Substitutions in an antibody Fv designed against a bacterial AMIN domain-containing protein

The target is a bacterial AMIN domain-containing protein, with the sequence: MILSATLSLLILISTGQSPPATVSPITFKNETPIPVLVQVKSIFNGQLLRDRPYLIKPGETSPPIQIPGTKSVSISDSKSPRPLVQIPLPQTNEELLIAIVGTEKSMKLELRKPTN

The starting Fv, whose heavy (H:) and light (L:) chains are each numbered sequentially, is: VH: EVQLQESGPSLVKPSQTLSLTCSVTGDSITSGSWSWIRKFPGNKLEYMGYINPNGGTLYHPSLKSRISITRDTSKNQYYLQLNSVTTEDTATYYCARGNPYYWGQGTSVTVSS VL: DIVLTQSPATLSVTPGDSVSLSCRASQSVDLNLHWYQQKSHESPRLLIKYMFLLISGIPSRFSGSGSGTDFTLSINSVETEDFGMYFCQQNKKKPYTFGGGTKLEIK

The predicted pose of the binder on its target:
């Protein structure tokens, strides 16, 4: 069951617990010439959570990804299961727009400024 | 686009108070954290402290007895006061936003008799 | 306080060389390690945030790598505009601290 931030706050107040931290979204934009699969995983309360993989065509942007916990991302060529990038993501209150740049031999992540 | 500009004296005598102003354009100073950082001769950088959106401050422990960071939200400015300066406080002073992401141009301050 | 130790203090290279600049933290800073460039008579410029994330507008020849306490800024094929000072900075534990810097200079 996925609890909204509002519902989670109501439950925590009734039990005397502190409200959970809001999860700032992370969005990926594919600025490479190839389609990629992006998958975010996290460790939250000792459990592995896996978001679904997102197929992102050249020039396209993923939906905002809001998953709690200590996160990492795997990025692969849509035609191959082997990841081209596999790195941890920061735990931050900051909304992150991360561009996937380069080629399959030199793929990197760039941080873009958030929009208003 | 966010811009920061330091202003204040370039020369201060020992035992006096150093007072600097940072003028901010392109964003409200209540929307983020705003800091002061200084660069000593010899290229050593020191994160002096910051003021957060709710007006709370945090200072480097070595400066805590002498430093004050305040703001005036109506002028969109924030300020550094450093009391009882010595020649060891000679540095280029930067105001900055974030951690930091945007930097001012810096202002050179010499503490000398 | 978390001490960041940068090495070497000075690195003399010819344009076109590839280089690696080291930053070592006295305790783990997780991903909270950032890299700045400062050229003569300029303000510092953020290059890499959170160890891996290249800042928009920074050339792709810059990259960051490392783990918990040992961090590297790499420049693949140095260009003349790259000469200047490089600083690492941590914001894991207050007070936030900078490394002592590495000067990248022309040979």
């Amino acid at each position: 069951m996925i609890l909204s931030a509002t519902l989670s706050l109501l439950i925590l107040i009734s039990t005397g617990q502190s409200p959970p931290a809001t999860v700032s979204p992370i969005t990926f934009k594919n600025e490479t010439p190839i389609p990629v699969l992006v998958q975010v995983k996290s460790i939250f309360n000792g459990q592995l959570l896996r978001d679904r993989p997102y197929l992102i065509k050249p020039g396209e942007t993923s939906p905002p990804i809001q998953i709690p916990g200590t996160k990492s991302v795997s990025i692969s060529d849509s035609k191959s299961p082997r990841p081209l990038v596999q790195i941890p993501l920061p735990q931050t209150n900051e909304e992150l727009l991360i561009a996937i740049v380069g080629t399959e031999k030199s793929m990197k992540l760039e941080l873009r400024k958030p929009t208003n | 686009e966010v811009q920061l500009q330091e202003s204040g004296p370039s020369l201060v005598k020992p035992s006096q108070t150093l007072s600097l102003t940072c003028s901010v354009t392109g964003d409200s100073i209540t929307s983020g954290s705003w800091s002061w950082i200084r660069k000593f001769p010899g290229n050593k950088l020191e994160y002096m402290g910051y003021i957060n959106p709710n007006g709370g401050t945090l200072y480097h422990p070595s400066l805590k007895s002498r430093i004050s960071i305040t703001r005036d939200t109506s002028k969109n400015q924030y300020y550094l006061q450093l009391n009882s300066v010595t020649t060891e406080d000679t540095a280029t002073y930067y105001c900055a936003r974030g951690n930091p992401y945007y930097w001012g141009q810096g202002t050179s301050v010499t503490v000398s008799s | 306080d978390i001490v960041l130790t940068q090495s070497p203090a000075t690195l003399s290279v010819t344009p076109g060389d590839s280089v690696s600049l080291s930053c070592r933290a006295s305790q783990s800073v997780d991903l909270n390690l950032h890299w700045y460039q400062q050229k003569s008579h300029e303000s510092p410029r953020l290059l890499i945030k959170y160890m891996f994330l290249l800042i928009s507008g920074i050339p792709s020849r810059f990259s960051g790598s490392g783990s918990g306490t040992d961090f590297t800024l790499s420049i693949n094929s140095v260009e003349t505009e790259d000469f200047g000072m490089y600083f690492c900075q941590q914001n894991k534990k207050k007070p936030y601290t900078f490394g002592g810097g590495t000067k990248l200079e022309i040979k």

All structures and binding effects described here are computed estimates that only experiment could confirm.

(1) What H:Tyr101Trp produces is tighter predicted binding to the target. The original tyrosine, in CDR-H3, rests against target Lys113 alone, whereas tryptophan hydrogen-bonds to Glu94 and lies against Glu94, Leu111, Arg112, Lys113 and Pro114. L:Ile55 also reaches target Lys113, although L:Leu54 loses its backbone hydrogen bond to Leu109 and its contact with Glu110, and L:Ser60 its hydrogen bond to Lys108. The broad indole ring and its NH donor appear to outweigh these losses, and this mutant becomes the parent sequence.

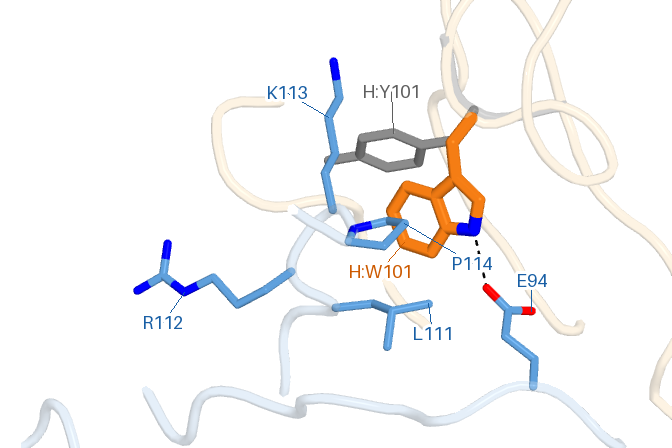
H:Tyr101Trp with the old binder laid onto the new pose, showing the old side chain in gray, the new one in orange, and target Glu94 and Leu111 to Pro114 in blue. The close-ups each come from a single predicted structure, whose polar contacts are dashed; the text counts only contacts that most of the models share.

(2) The L:Asp30Gly mutant brings no appreciable gain or loss in predicted binding. Neither residue at this CDR-L1 position keeps a lasting contact with the target, which probably explains why removing the charge matters little. The parent sequence is unchanged.

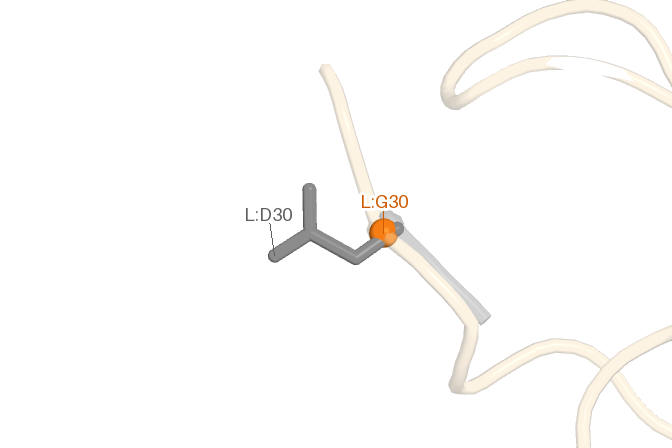
L:Asp30Gly, with no target residue near enough to be drawn.

(3) L:Ile55Asp is predicted to render the binder far less potent at binding the target. The isoleucine, in CDR-L2, sits against target Leu111 and Lys113, while the mutant yields no reliable model of the complex. A plausible reason is that a carboxylate is costly to bury beside a leucine, even with a lysine nearby. Isoleucine is retained.

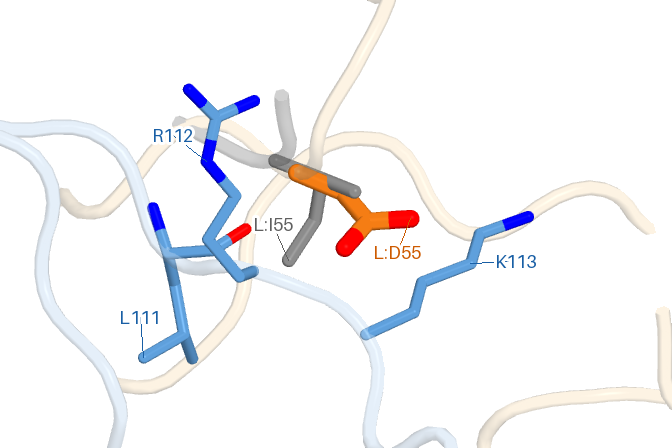
L:Ile55Asp laid onto the parent's pose, beside target Leu111, Arg112 and Lys113.

(4) For the H:Leu58Tyr/L:Ser56Glu mutant, computed binding is stronger than that of the parent sequence. Position H:58, in CDR-H2, has no persistent target contact before or after. In CDR-L2, the glutamate keeps the serine's backbone hydrogen bond with target Leu111 and its contact with Arg112. Elsewhere, L:Leu54 regains target Glu110, while H:Asp27, L:Phe52 and L:Ile55 part from target Asn116, Pro88 and Lys113, respectively. A negative charge near Arg112 may help, but no salt bridge to it appears, and neither substitution can be credited alone. Both enter the parent sequence.

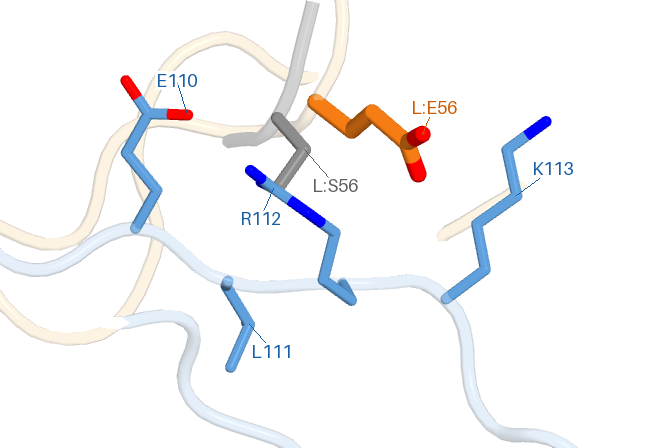
L:Ser56Glu beside target Glu110, Leu111, Arg112 and Lys113.

(5) What L:Leu54Ile produces is weaker predicted binding. Both isomers at this CDR-L2 position touch target Glu110 and form a backbone hydrogen bond with Leu111, so the contacts do not explain the difference. The parent sequence keeps leucine.

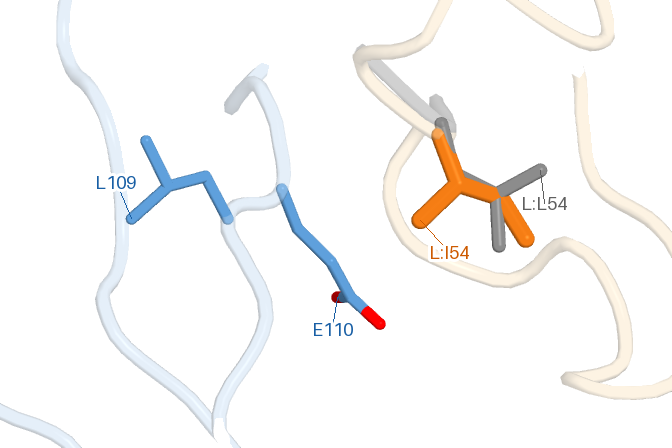
L:Leu54Ile beside target Leu109 and Glu110.

(6) The L:Tyr50Arg mutant is dropped, as it is predicted to bind the target far worse. The CDR-L2 tyrosine lies against target Pro90, Thr92 and Leu96 and hydrogen-bonds to Thr92 and Glu94. With arginine, the binder cannot be placed on the target with confidence. Although arginine could in principle pair with Glu94, its flexible, charged chain is probably a poor replacement for a ring that covers nonpolar surface while holding a hydroxyl in position.

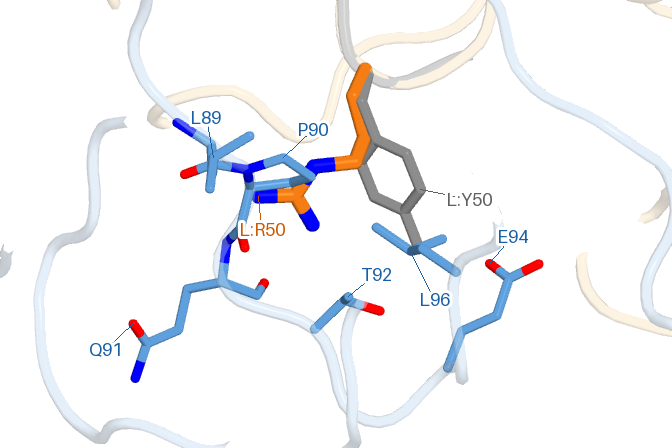
L:Tyr50Arg laid onto the parent's pose, among target residues including Pro90, Thr92, Glu94 and Leu96.

(7) L:Leu53Ile/L:Leu54Asn renders the binder far less potent in its modelled binding. Within CDR-L2, L:Ile53 keeps the leucine's contacts with target Leu109 and Leu111 and adds Glu110, while L:Asn54 keeps the backbone bond with Leu111 but loses Glu110. H:Asp27 gains a hydrogen bond to target Asn116, and L:Phe52 again touches Pro88. These shifts hardly account for so large a loss. Altered branching at L:53 or greater polarity at L:54 could contribute, but their effects cannot be separated, and neither substitution is kept.

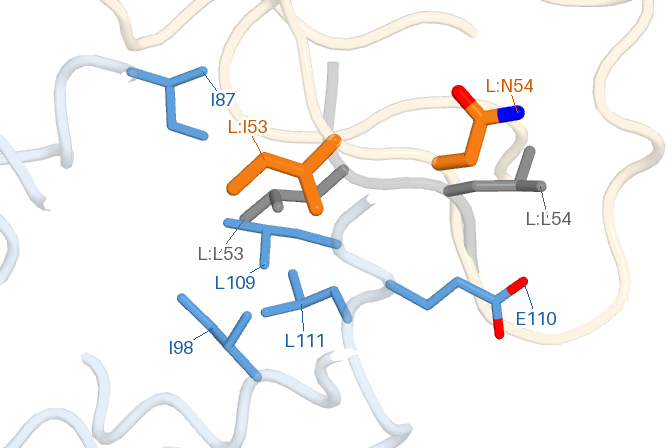
L:Leu53Ile/L:Leu54Asn beside target Ile87, Ile98, Leu109, Glu110 and Leu111.

(8) In the L:Tyr50Ser/L:Glu56Asp mutant, predicted binding is far weaker than that of the parent sequence. No dependable bound arrangement emerges. Serine is probably too small to span target Pro90, Thr92, Glu94 and Leu96 as the tyrosine does, a reading consistent with the arginine mutant. However, aspartate also shortens the side chain beside target Arg112 and may share responsibility. Both substitutions are discarded.

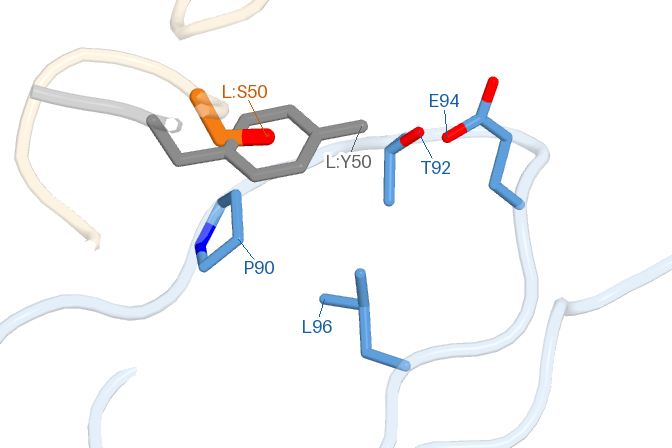
L:Tyr50Ser beside target Pro90, Thr92, Glu94 and Leu96.

(9) What H:Ile29Val produces is essentially unaltered predicted binding. This CDR-H1 position does not steadily engage the target with either side chain, so the loss of one carbon presumably leaves the interface undisturbed. The parent sequence stands.

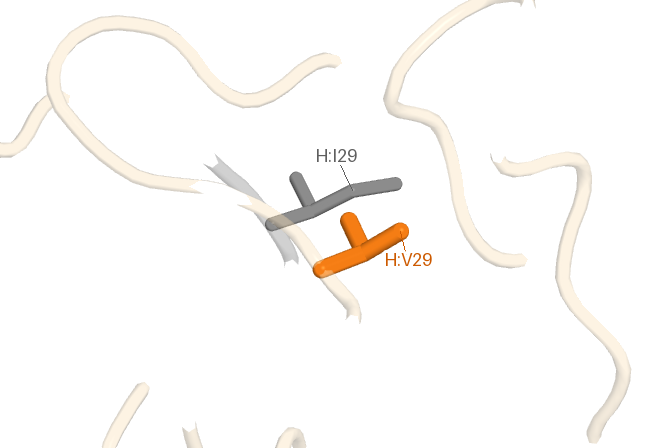
H:Ile29Val, with no target residue close enough to be shown.

(10) The L:Phe52Leu mutant is set aside, since its computed binding is far worse. Phenylalanine at this CDR-L2 position leans on target Ile87, whereas leucine meets Pro88 instead, and the neighbouring L:Leu53 loses target Leu109. New contacts from H:Gly26 and H:Asp27 to target Asn116, and from H:Tyr102 to the backbone of Pro114, evidently do not compensate. The aromatic ring may help seat the loop against the target's hydrophobic strand residues.

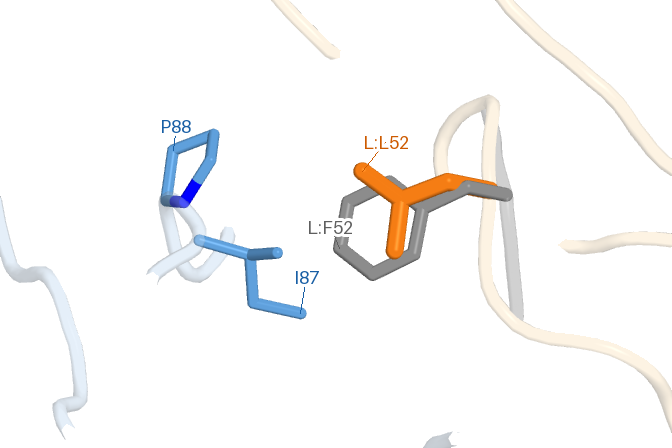
L:Phe52Leu beside target Ile87 and Pro88.

(11) L:Phe52Tyr is predicted to render the binder more potent at binding the target. Tyrosine preserves the contact with target Ile87, extends to Leu109 and forms a hydrogen bond to the backbone of Pro88. The gain plausibly comes from keeping the ring while adding a hydroxyl that can donate to a main-chain carbonyl. The substitution joins the parent sequence.

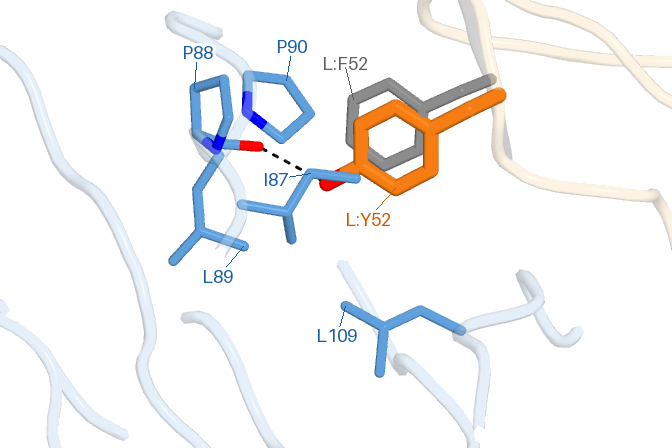
L:Phe52Tyr beside target Ile87 to Pro90 and Leu109.

(12) For the L:Leu53Tyr mutant, modelled binding is far weaker than that of the parent sequence. The leucine nestles among target Ile98, Leu109, Glu110 and Leu111. Tyrosine keeps all but Glu110, adds Pro90 and hydrogen-bonds to the Pro88 backbone. H:Trp101 and L:Ile55 gain packing against target Glu94 and Lys113, respectively, but L:Tyr52 loses Leu109. The larger ring may crowd this hydrophobic patch and compete with L:Tyr52, so added contacts need not mean a better fit. Leucine is retained.

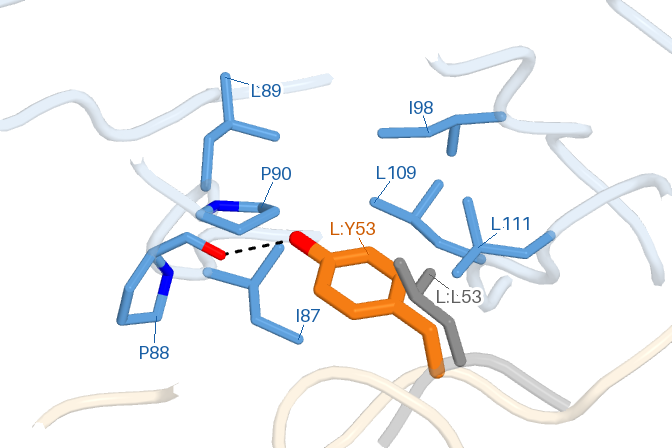
L:Leu53Tyr among target residues including Pro88, Pro90, Ile98, Leu109 and Leu111.

(13) What L:Tyr52Met produces is weaker computed binding. Methionine only grazes target Ile87, Pro88 and Leu109, and the tyrosine's hydrogen bond is gone. L:Leu53 also loses target Ile98 and Glu110, although H:Trp101 gains packing against Glu94. Together with the leucine mutant at L:52, this suggests that a hydrophobic chain does not replace a flat, rigid ring here. The parent sequence keeps tyrosine.

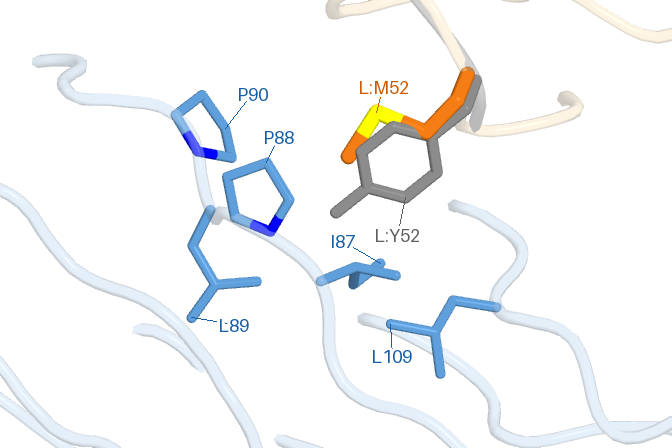
L:Tyr52Met beside target Ile87 to Pro90 and Leu109.

(14) The H:Trp101Leu mutant is dropped, with far worse predicted binding. Tryptophan hydrogen-bonds to target Glu94 and covers the stretch from Leu111 to Pro114, while leucine gives no trustworthy model of the complex. Leucine lacks the aromatic surface and side-chain donor that both tryptophan and the original tyrosine possess, and of the three only the indole appears large enough to bridge this site.

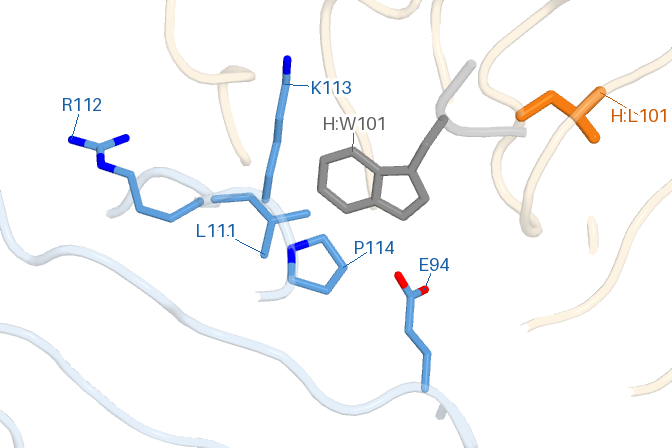
H:Trp101Leu laid onto the parent's pose, beside target Glu94 and Leu111 to Pro114.

(15) H:Tyr102His is expected to leave the binder about as potent as before at binding the target. Either ring at this CDR-H3 position merely brushes target Lys113, and H:Trp101 loses its contact with target Pro114 at little apparent cost. The position seems peripheral, and the substitution is not adopted.

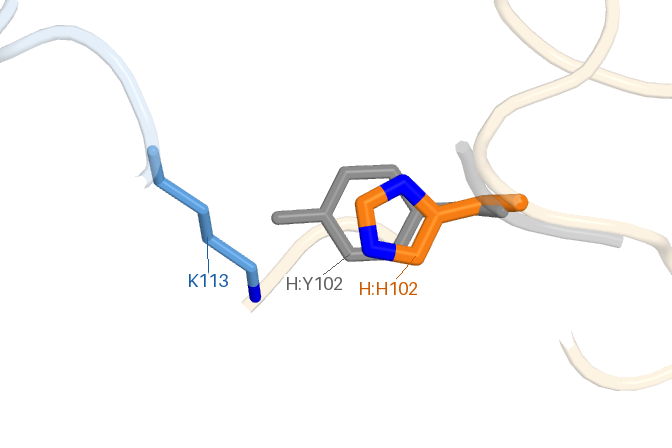
H:Tyr102His beside target Lys113.

The best design overall is mutant 11, which carries H:Leu58Tyr/H:Tyr101Trp/L:Phe52Tyr/L:Ser56Glu. It is predicted to bind far better than the starting Fv, and its interface is modelled with confidence. Its sequence is: VH: EVQLQESGPSLVKPSQTLSLTCSVTGDSITSGSWSWIRKFPGNKLEYMGYINPNGGTYYHPSLKSRISITRDTSKNQYYLQLNSVTTEDTATYYCARGNPWYWGQGTSVTVSS VL: DIVLTQSPATLSVTPGDSVSLSCRASQSVDLNLHWYQQKSHESPRLLIKYMYLLIEGIPSRFSGSGSGTDFTLSINSVETEDFGMYFCQQNKKKPYTFGGGTKLEIK

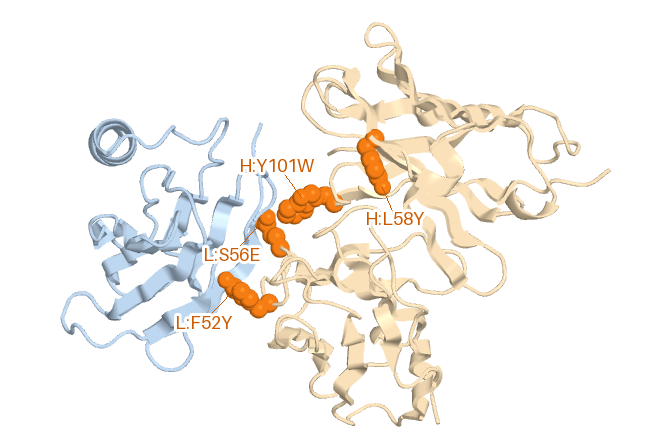
The whole final complex, with the target in pale blue, the binder in pale orange and the side chains that differ from the start as orange spheres.

The predictions favor an interface carried by CDR-L2 and one large CDR-H3 residue. Three positions prefer aromatic side chains that can also form hydrogen bonds: tryptophan at H:101, between target Glu94 and Leu111 to Pro114; tyrosine at L:50, against target Pro90, Thr92, Glu94 and Leu96; and tyrosine at L:52, against target Ile87, Leu109 and the Pro88 backbone. Along the target strand from Leu109 to Arg112, they favor the aliphatic L:Leu53, L:Leu54 and L:Ile55, with the backbones of L:54 and L:56 bonded to that of Leu111. Glutamate is compatible with L:56, though its benefit is seen only together with H:Tyr58. L:Leu31, lying on target Pro88 to Pro90, and the framework residue L:Lys49, salt-bridged to target Glu94, complete the interface but are not varied.

The predictions disfavor replacing the rings at H:101, L:50 or L:52 with non-aromatic side chains, placing aspartate at L:55 or a bulky tyrosine at L:53, and even exchanging leucine for isoleucine at L:54. The substitutions at H:29, H:102 and L:30, which make little or no contact with the target, offer no computed advantage.